# Sequential mutations in a 66-residue minibinder against a PNPOx-like FMN-binding protein

The target was a pyridoxamine 5'-phosphate oxidase-like FMN-binding protein from Desulfobulbaceae.

Target sequence: MNHVLLERQVRELFQQQLLGVLATNTGSAVAEPYVSLIAFVATEDLRRLIFFTSRNTRKFNNIVTNSQVSMLIDNRTNQAGDFQTALAVTVLGRAIEQHGAEKSSLQKLFLARHPELEAFALDSSSALIEILVERYILVSRFQQVNELVMHSYKTMTA

Starting binder sequence: DDDDDDDDEDDPWDLLAWFRKQIRKYKKMKANADGDDDDEEVKKLKKKIIKMGEAYGLGYLLSLLN

Predicted complex (target, then binder):
């Protein structure tokens, strides 16, 4: 198990993929899983994923009431060769909205990756969401599964 | 977003909804400039829409720009 090699695989995938599938769930007693397509970027240390979404979406309402999220990012072409070469990465973590100076800093990172989405990100209804990554699960050819555990994002110590 | 219908909170791809909104804004802006595609603001918005459509696989909607 080589964390440096796994991190390199994740970084390479994220450099090539603009969109990922976000999974959210309700915060109520009745679970309602919901998947949606988002434009994302990761911080260099892979500890955070960043995206913008409208406050008028189910995914935003789910995040506010239930911060546990996952994402799927992959490079599949939906061809038979995917079994030999495709990489799929599942991200497990918690999503929070960022504000103030932290939002300003992460917004610059997002727009460096997605310059065409400036108007989308700056819209008054848009919220910057960061996913605090707890774990990456990498799946490659024929169910080779590797896990990359990130140390937990620090909460304020009691 | 004059007549934008915000009741679509289940939209799994709010970027697509935003993109269609930008196309509507372009059409309104072009109409206010008497259909003049050479207007500076109309031209700027059109370029941004084309770049976004090509970058995110939404090029099939660019025919809506006329």
């Amino acid at each position: 198990m080589n964390h440096v090699l796994l991190e390199r695989q994740v970084r390479e995938l994220f450099q090539q993929q603009l969109l990922g599938v976000l999974a959210t769930n309700t915060g109520s007693a009745v679970a309602e899983p919901y998947v949606s397509l988002i434009a994302f970027v990761a911080t260099e240390d892979l500890r955070r994923l960043i995206f913008f979404t409208s406050r008028n979406t189910r995914k935003f309402n789910n995040i506010v009431t239930n911060s546990q999220v996952s994402m799927l990012i992959d490079n599949r072409t939906n061809q038979a060769g995917d079994f030999q070469t495709a990489l799929a990465v599942t991200v497990l973590g918690r999503a929070i909205e960022q504000h103030g100076a932290e939002k300003s800093s992460l917004q610059k990172l997002f727009l460096a990756r997605h310059p065409e989405l400036e108007a989308f990100a700056l819209d008054s209804s848009s919220a910057l969401i960061e996913i605090l990554v707890e774990r990456y699960i990498l799946v490659s050819r024929f169910q080779q599964v590797n896990e990359l555990v990130m140390h937990s994002y620090k909460t304020m110590t009691a | 977003d004059d007549d934008d219908d915000d009741d679509d909170e289940d939209d799994p791809w709010d970027l697509l909804a935003w993109f269609r909104k930008q196309i509507r804004k372009y059409k309104k802006m072009k109409a206010n400039a008497d259909g003049d595609d050479d207007d500076e603001e109309v031209k700027k918005l059109k370029k941004k829409i084309i770049k976004m459509g090509e970058a995110y696989g939404l090029g099939y909607l660019l025919s809506l720009l006329n």

No binding was measured for any design described here; the structures and the effects of every mutation are computed predictions.

1. The first design carried D14S/A55M, with the starting binder as the baseline. D14, in the binder's helix 1, hydrogen-bonded through its side chain to target T53 and the backbone of S54, formed a salt bridge with K59, and packed against T57 and F120. A55, in helix 2, packed against E116. Predicted affinity for the target after D14S/A55M: reduced. The baseline was kept. The modelled complex was too uncertain for new contacts to be read. Serine has no charge to pair with K59, which may have contributed, but the two mutations were not separated.

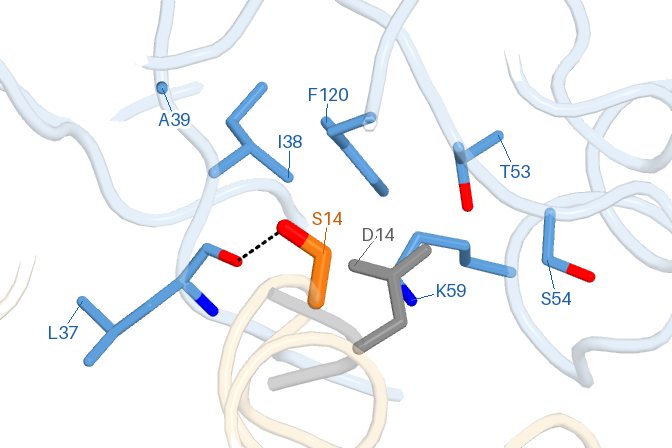
Close-up of D14S with target residues T53, S54, K59 and F120 among those drawn; the old side chain is gray, the new one orange and the target's residues blue. Here and below, any dashes link polar atoms that lie close in one sampled model; the discussion ignores those that don't recur across predictions.

2. The next design combined D14S/K51R/M52K. D14 made the contacts described above. In helix 2, K51 made only marginal contact with target E116, while M52 packed against L117. Versus the running best, D14S/K51R/M52K was predicted to bind much worse, and the baseline stayed in place. Again, no reliable placement of the new side chains emerged. A plausible factor was the charge that lysine brought to M52's position beside the hydrophobic L117, although the loss could not be assigned to one mutation.

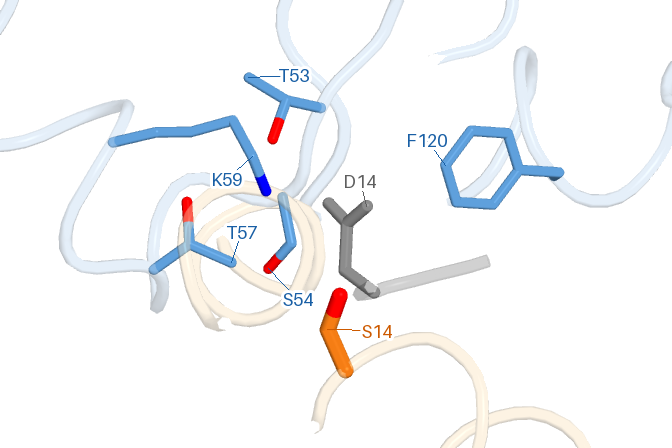
Close-up of D14S, with the variant laid onto the earlier design's pose and target residues T53, S54, T57, K59 and F120 drawn.

3. E9Q/W18N changed the loop before helix 1 and helix 1 itself. E9 shared a backbone-to-backbone hydrogen bond with target R58, and W18 packed against A119, F120 and D123. Bottom line on E9Q/W18N: poorer predicted binding, so the baseline was unchanged. The model gave no dependable view of the altered interface. Asparagine is smaller and more polar than tryptophan and would be expected to pack less well against F120, but the contribution of E9Q remained unknown.

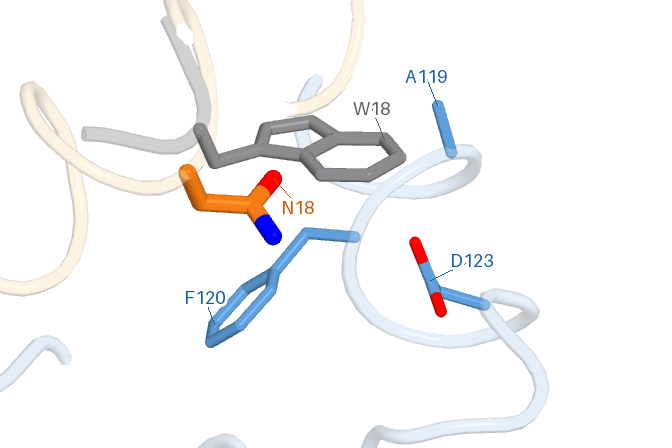
Close-up of W18N with target residues A119, F120 and D123 drawn.

4. D14V tested helix 1 position 14 alone. The aspartate it replaced held the hydrogen bonds to T53 and S54, the K59 salt bridge, and the packing against T57 and F120. D14V was predicted to render the binder less potent at binding the target, and the mutation was not carried forward. The new contacts could not be assigned with confidence. Valine's side chain can neither hydrogen-bond nor pair with the positive charge of K59, which probably accounts for the loss.

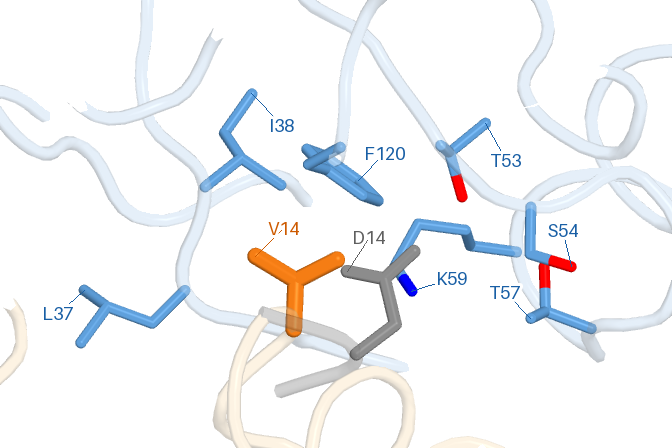
Close-up of D14V with target residues T53, S54, T57, K59 and F120 among those drawn.

5. E9D shortened the acidic side chain in the loop, where E9 had its backbone-to-backbone hydrogen bond with R58. Against the target, the E9D variant was predicted to perform about on par with the running best, and the baseline was retained. D9 made only slight contact with N56 and R58, and W18 no longer packed against D123. The unchanged charge may have helped to preserve binding, but these contact losses do not themselves explain the neutral result.

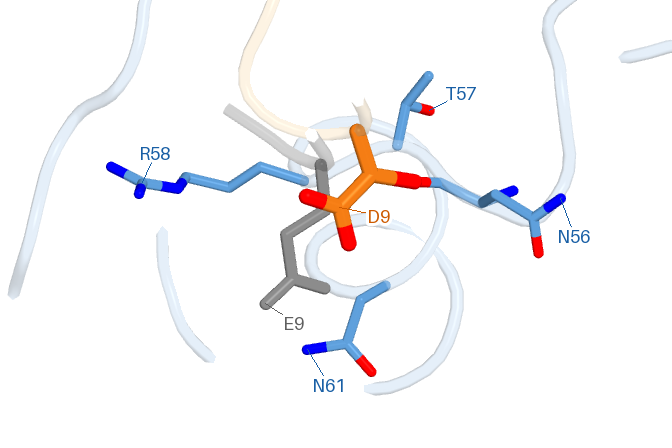
Close-up of E9D with target residues N56, T57, R58 and N61 drawn.

6. D6G/D11E altered two loop positions. D6 had no steady contact with the target, whereas the backbone of D11 hydrogen-bonded to Y34. Applied to the running best, D6G/D11E was predicted to be roughly binding-neutral, and the baseline did not change. G6 also lacked a steady contact, E11 kept only a marginal one with Y34, and W18 lost its packing against D123. Since D11E preserved the negative charge, that mutation was chemically mild; the contacts do not show why their loss carried no evident cost.

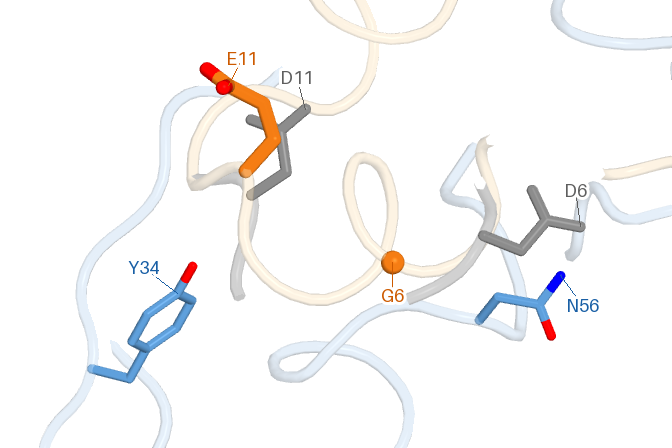
Close-up of D11E and D6G with target residues Y34 and N56 drawn.

7. D14E lengthened the acidic side chain in helix 1. D14 had hydrogen-bonded to T53 and the S54 backbone, paired with K59, and packed against T57 and F120. Predicted affinity for the target after D14E: improved. This design became the new baseline. E14 kept both hydrogen bonds, the salt bridge and the packing against F120; it gained packing against T53 but lost that against T57. The likely advantage was a longer side chain that retained the negative charge.

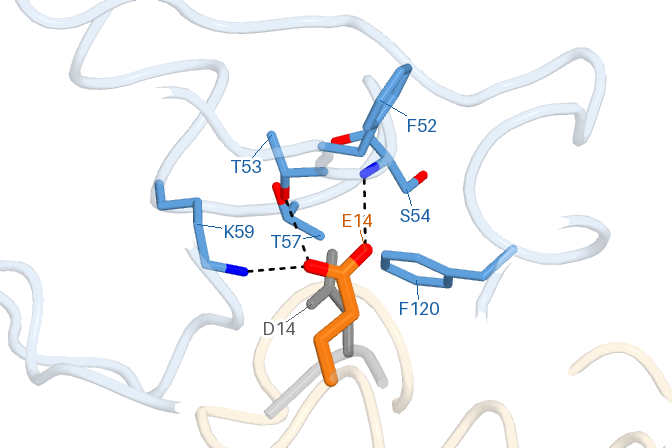
Close-up of D14E with target residues F52, T53, S54, T57, K59 and F120 drawn.

8. D10W/P12M was applied to the E14 baseline. In the loop, D10 formed a backbone hydrogen bond to Y34 and a salt bridge with R58. P12 packed against S36 and shared a backbone-to-backbone hydrogen bond with L37. Versus the running best, D10W/P12M was predicted to bind worse, and the baseline was kept. W10 had no steady contact, while M12 retained both P12 interactions and added a backbone hydrogen bond to Y34. Loss of the charge pairing with R58 was a plausible cause, though the mutations were tested together.

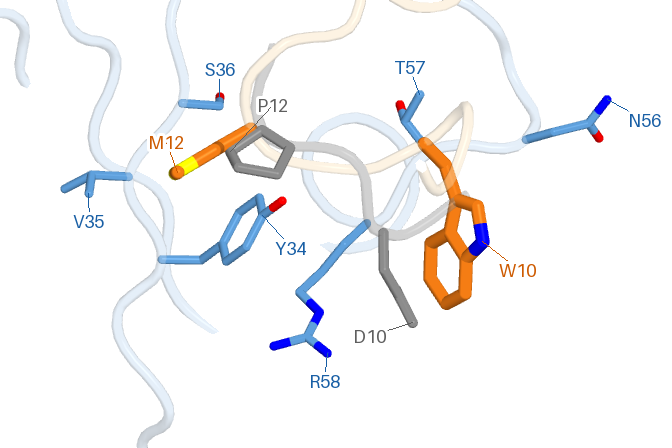
Close-up of P12M and D10W with target residues Y34, V35, S36, N56, T57 and R58 drawn.

9. L15F/K51E/A55G spanned both helices. L15 in helix 1 packed against L117 and F120; in helix 2, K51 lightly touched E116 and A55 packed against it. Bottom line on L15F/K51E/A55G: much poorer predicted binding, with the baseline retained. The altered complex could not be modelled confidently. Phenylalanine's larger size may have disturbed the packing at position 15, but K51E also placed a negative charge near E116, so the source of the loss remained unresolved.

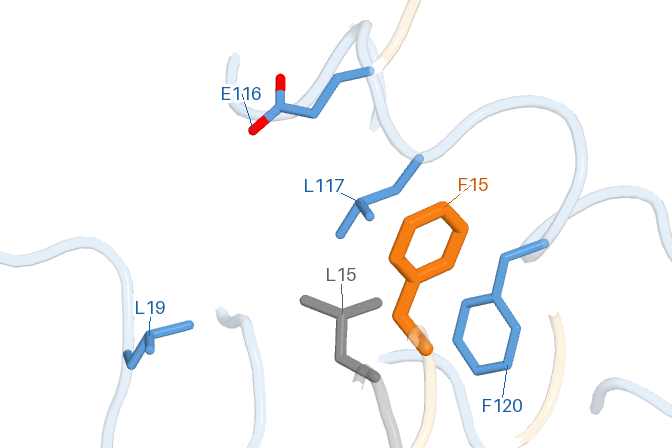
Close-up of L15F with target residues L19, E116, L117 and F120 drawn.

10. L15V isolated the helix 1 position that packed against L117 and F120. L15V was predicted to render the binder far less potent at binding the target, and the baseline again stood. The new side chain's contacts were not resolved reliably. Valine is hydrophobic but smaller than leucine, so poorer filling of the space beside L117 and F120 was the likely reason.

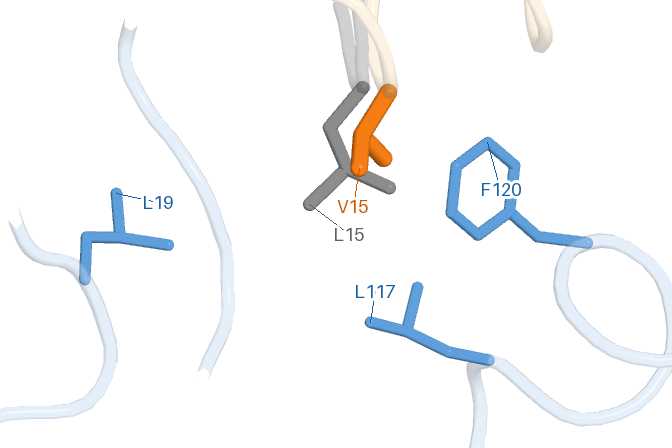
Close-up of L15V with target residues L19, L117 and F120 drawn.

11. E9Y/L16A/F19L combined a loop mutation with two in helix 1. In the current baseline, E9 only grazed N56, T57 and R58; L16 and F19 had no steady target contact. Against the target, the E9Y/L16A/F19L variant was predicted to perform better than the running best, and it became the new baseline. Y9 packed against T57, R58 and N61, hydrogen-bonded to N61, and shared a backbone-to-backbone hydrogen bond with R58. A16 and L19 still made no steady contact. Tyrosine's larger aromatic surface may have helped, but the gain belonged to the combination.

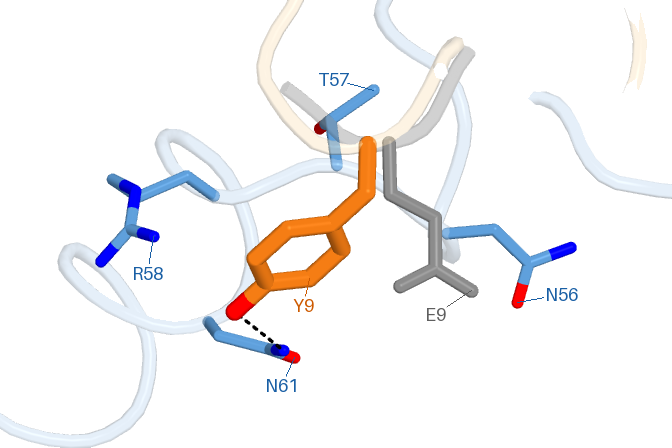
Close-up of E9Y with target residues N56, T57, R58 and N61 drawn.

12. M52R changed only the helix 2 residue that packed against L117. Applied to the running best, M52R was predicted to disfavor binding strongly, and the baseline was unchanged. No trustworthy set of new contacts was available. Arginine replaced a hydrophobic side chain with a charged one beside L117, a likely reason for the loss.

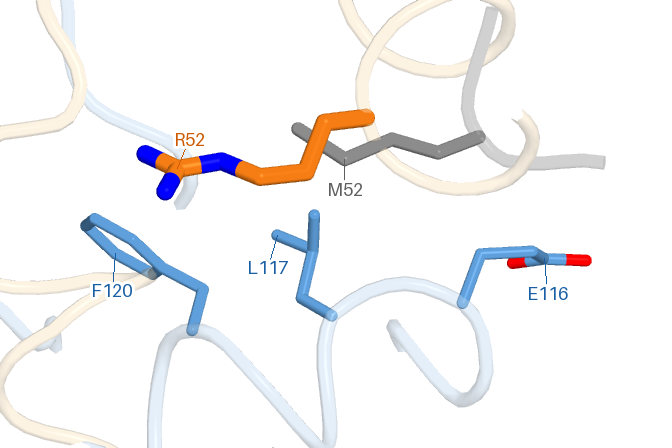
Close-up of M52R, with the variant laid onto the earlier design's pose and target residues E116, L117 and F120 drawn.

13. A55K placed a long, charged side chain at the helix 2 position where A55 packed against E116. Predicted affinity for the target after A55K: essentially unchanged. The baseline was kept. K55 packed against L18 and E116, formed a salt bridge with E116, and hydrogen-bonded through its side chain to the backbone of R113. It also lay near the like charge of R113, which may have offset the added interactions.

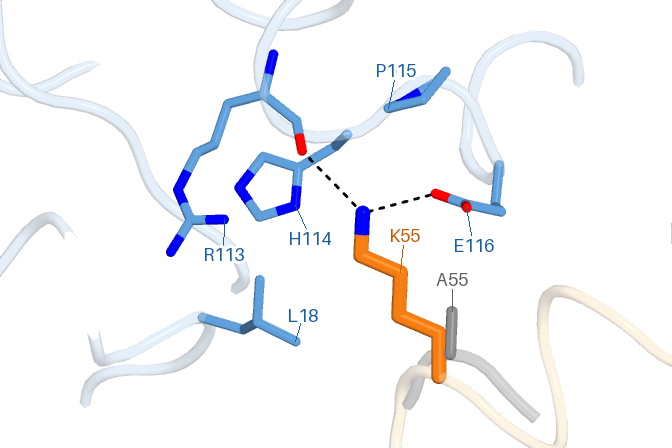
Close-up of A55K with target residues L18, R113, H114, P115 and E116 drawn.

14. P12L altered the loop residue that packed against S36 and shared a backbone-to-backbone hydrogen bond with L37. Versus the running best, P12L was predicted to bind far worse, and it was not carried forward. The model did not settle on a dependable interface. Both residues are hydrophobic, so a simple change in polarity does not explain the loss, and the contacts give no clear alternative.

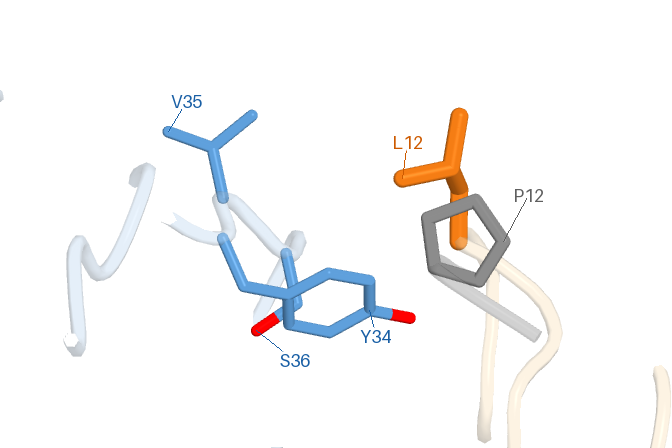
Close-up of P12L with target residues Y34, V35 and S36 drawn.

15. D8Y/W13F changed two loop positions. D8 made only slight contact with T57, while W13 packed against L37. Bottom line on D8Y/W13F: improved predicted binding, making this design the new baseline. Y8 packed against S54 and T57, F13 packed against L19 and L37, and E14 regained packing against T57. Tyrosine's larger aromatic surface may have contributed, but neither mutation was tested alone.

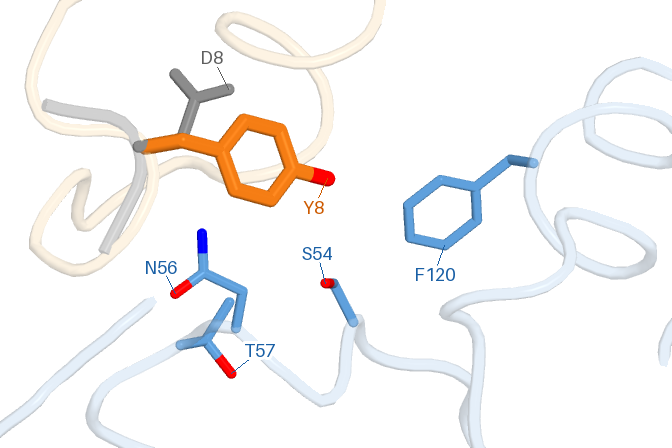
Close-up of D8Y with target residues S54, N56, T57 and F120 drawn.

16. E14A/M52S altered both helices. E14 hydrogen-bonded to T53 and the S54 backbone, formed a salt bridge with K59, and packed against T53, T57 and F120; M52 packed against L117. E14A/M52S was predicted to render the binder far less potent at binding the target, and the baseline was retained. The resulting contacts could not be placed reliably. Alanine removed the charge paired with K59, while serine was smaller and more polar than methionine; both changes may have mattered.

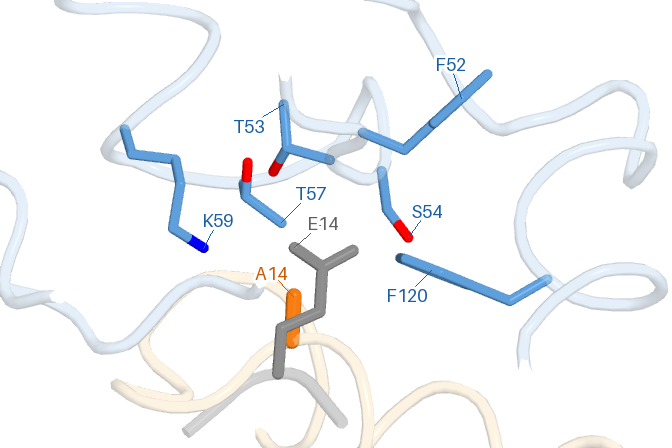
Close-up of E14A with target residues F52, T53, S54, T57, K59 and F120 drawn.

The best design was the one from paragraph 15, carrying D8Y/E9Y/W13F/D14E/L16A/F19L relative to the starting binder. It was predicted to bind far better than the start, with a confidently modelled interface.

Final binder sequence: DDDDDDDYYDDPFELAAWLRKQIRKYKKMKANADGDDDDEEVKKLKKKIIKMGEAYGLGYLLSLLN

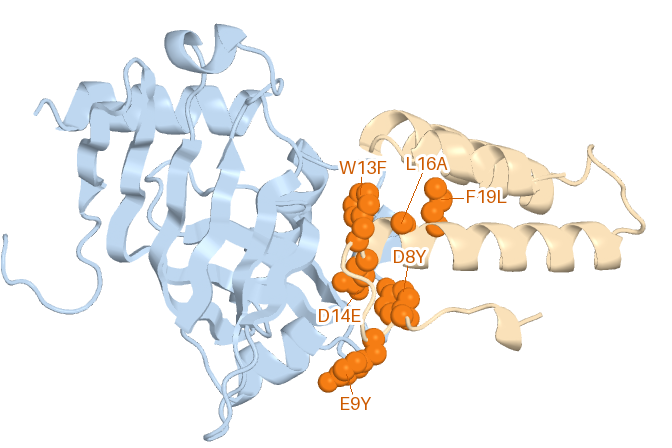
The whole final complex, with the target pale blue, the binder pale orange, and the side chains that differ from the start shown as orange spheres.

The predictions favored an acidic side chain at binder position 14, where it could pair with target K59 and hydrogen-bond to T53 and S54. Glutamate was preferred to aspartate, and valine was unfavorable; serine and alanine also appeared in weaker designs, but only alongside other mutations. Position 15 favored leucine against L117 and F120: valine alone was strongly unfavorable, while the evidence against phenylalanine was confounded. Position 52 favored hydrophobic methionine beside L117. Arginine alone was strongly unfavorable, and lysine and serine occurred in similarly poor combinations.

In the loop, proline was the safest choice at position 12, since leucine was strongly unfavorable and methionine was tested only with D10W. Keeping aspartate at position 10, paired with R58, and tryptophan at position 18, beside A119 and F120, was also prudent, though neither was tested alone. Tyrosines at positions 8 and 9 and phenylalanine at 13 suited the predicted interface, but their individual benefits remained unproven. Position 55 tolerated alanine or lysine. Overall, the predictions favored keeping the acid near K59 and the hydrophobic contacts near L117, and avoiding charge at position 52 or a smaller side chain at position 15.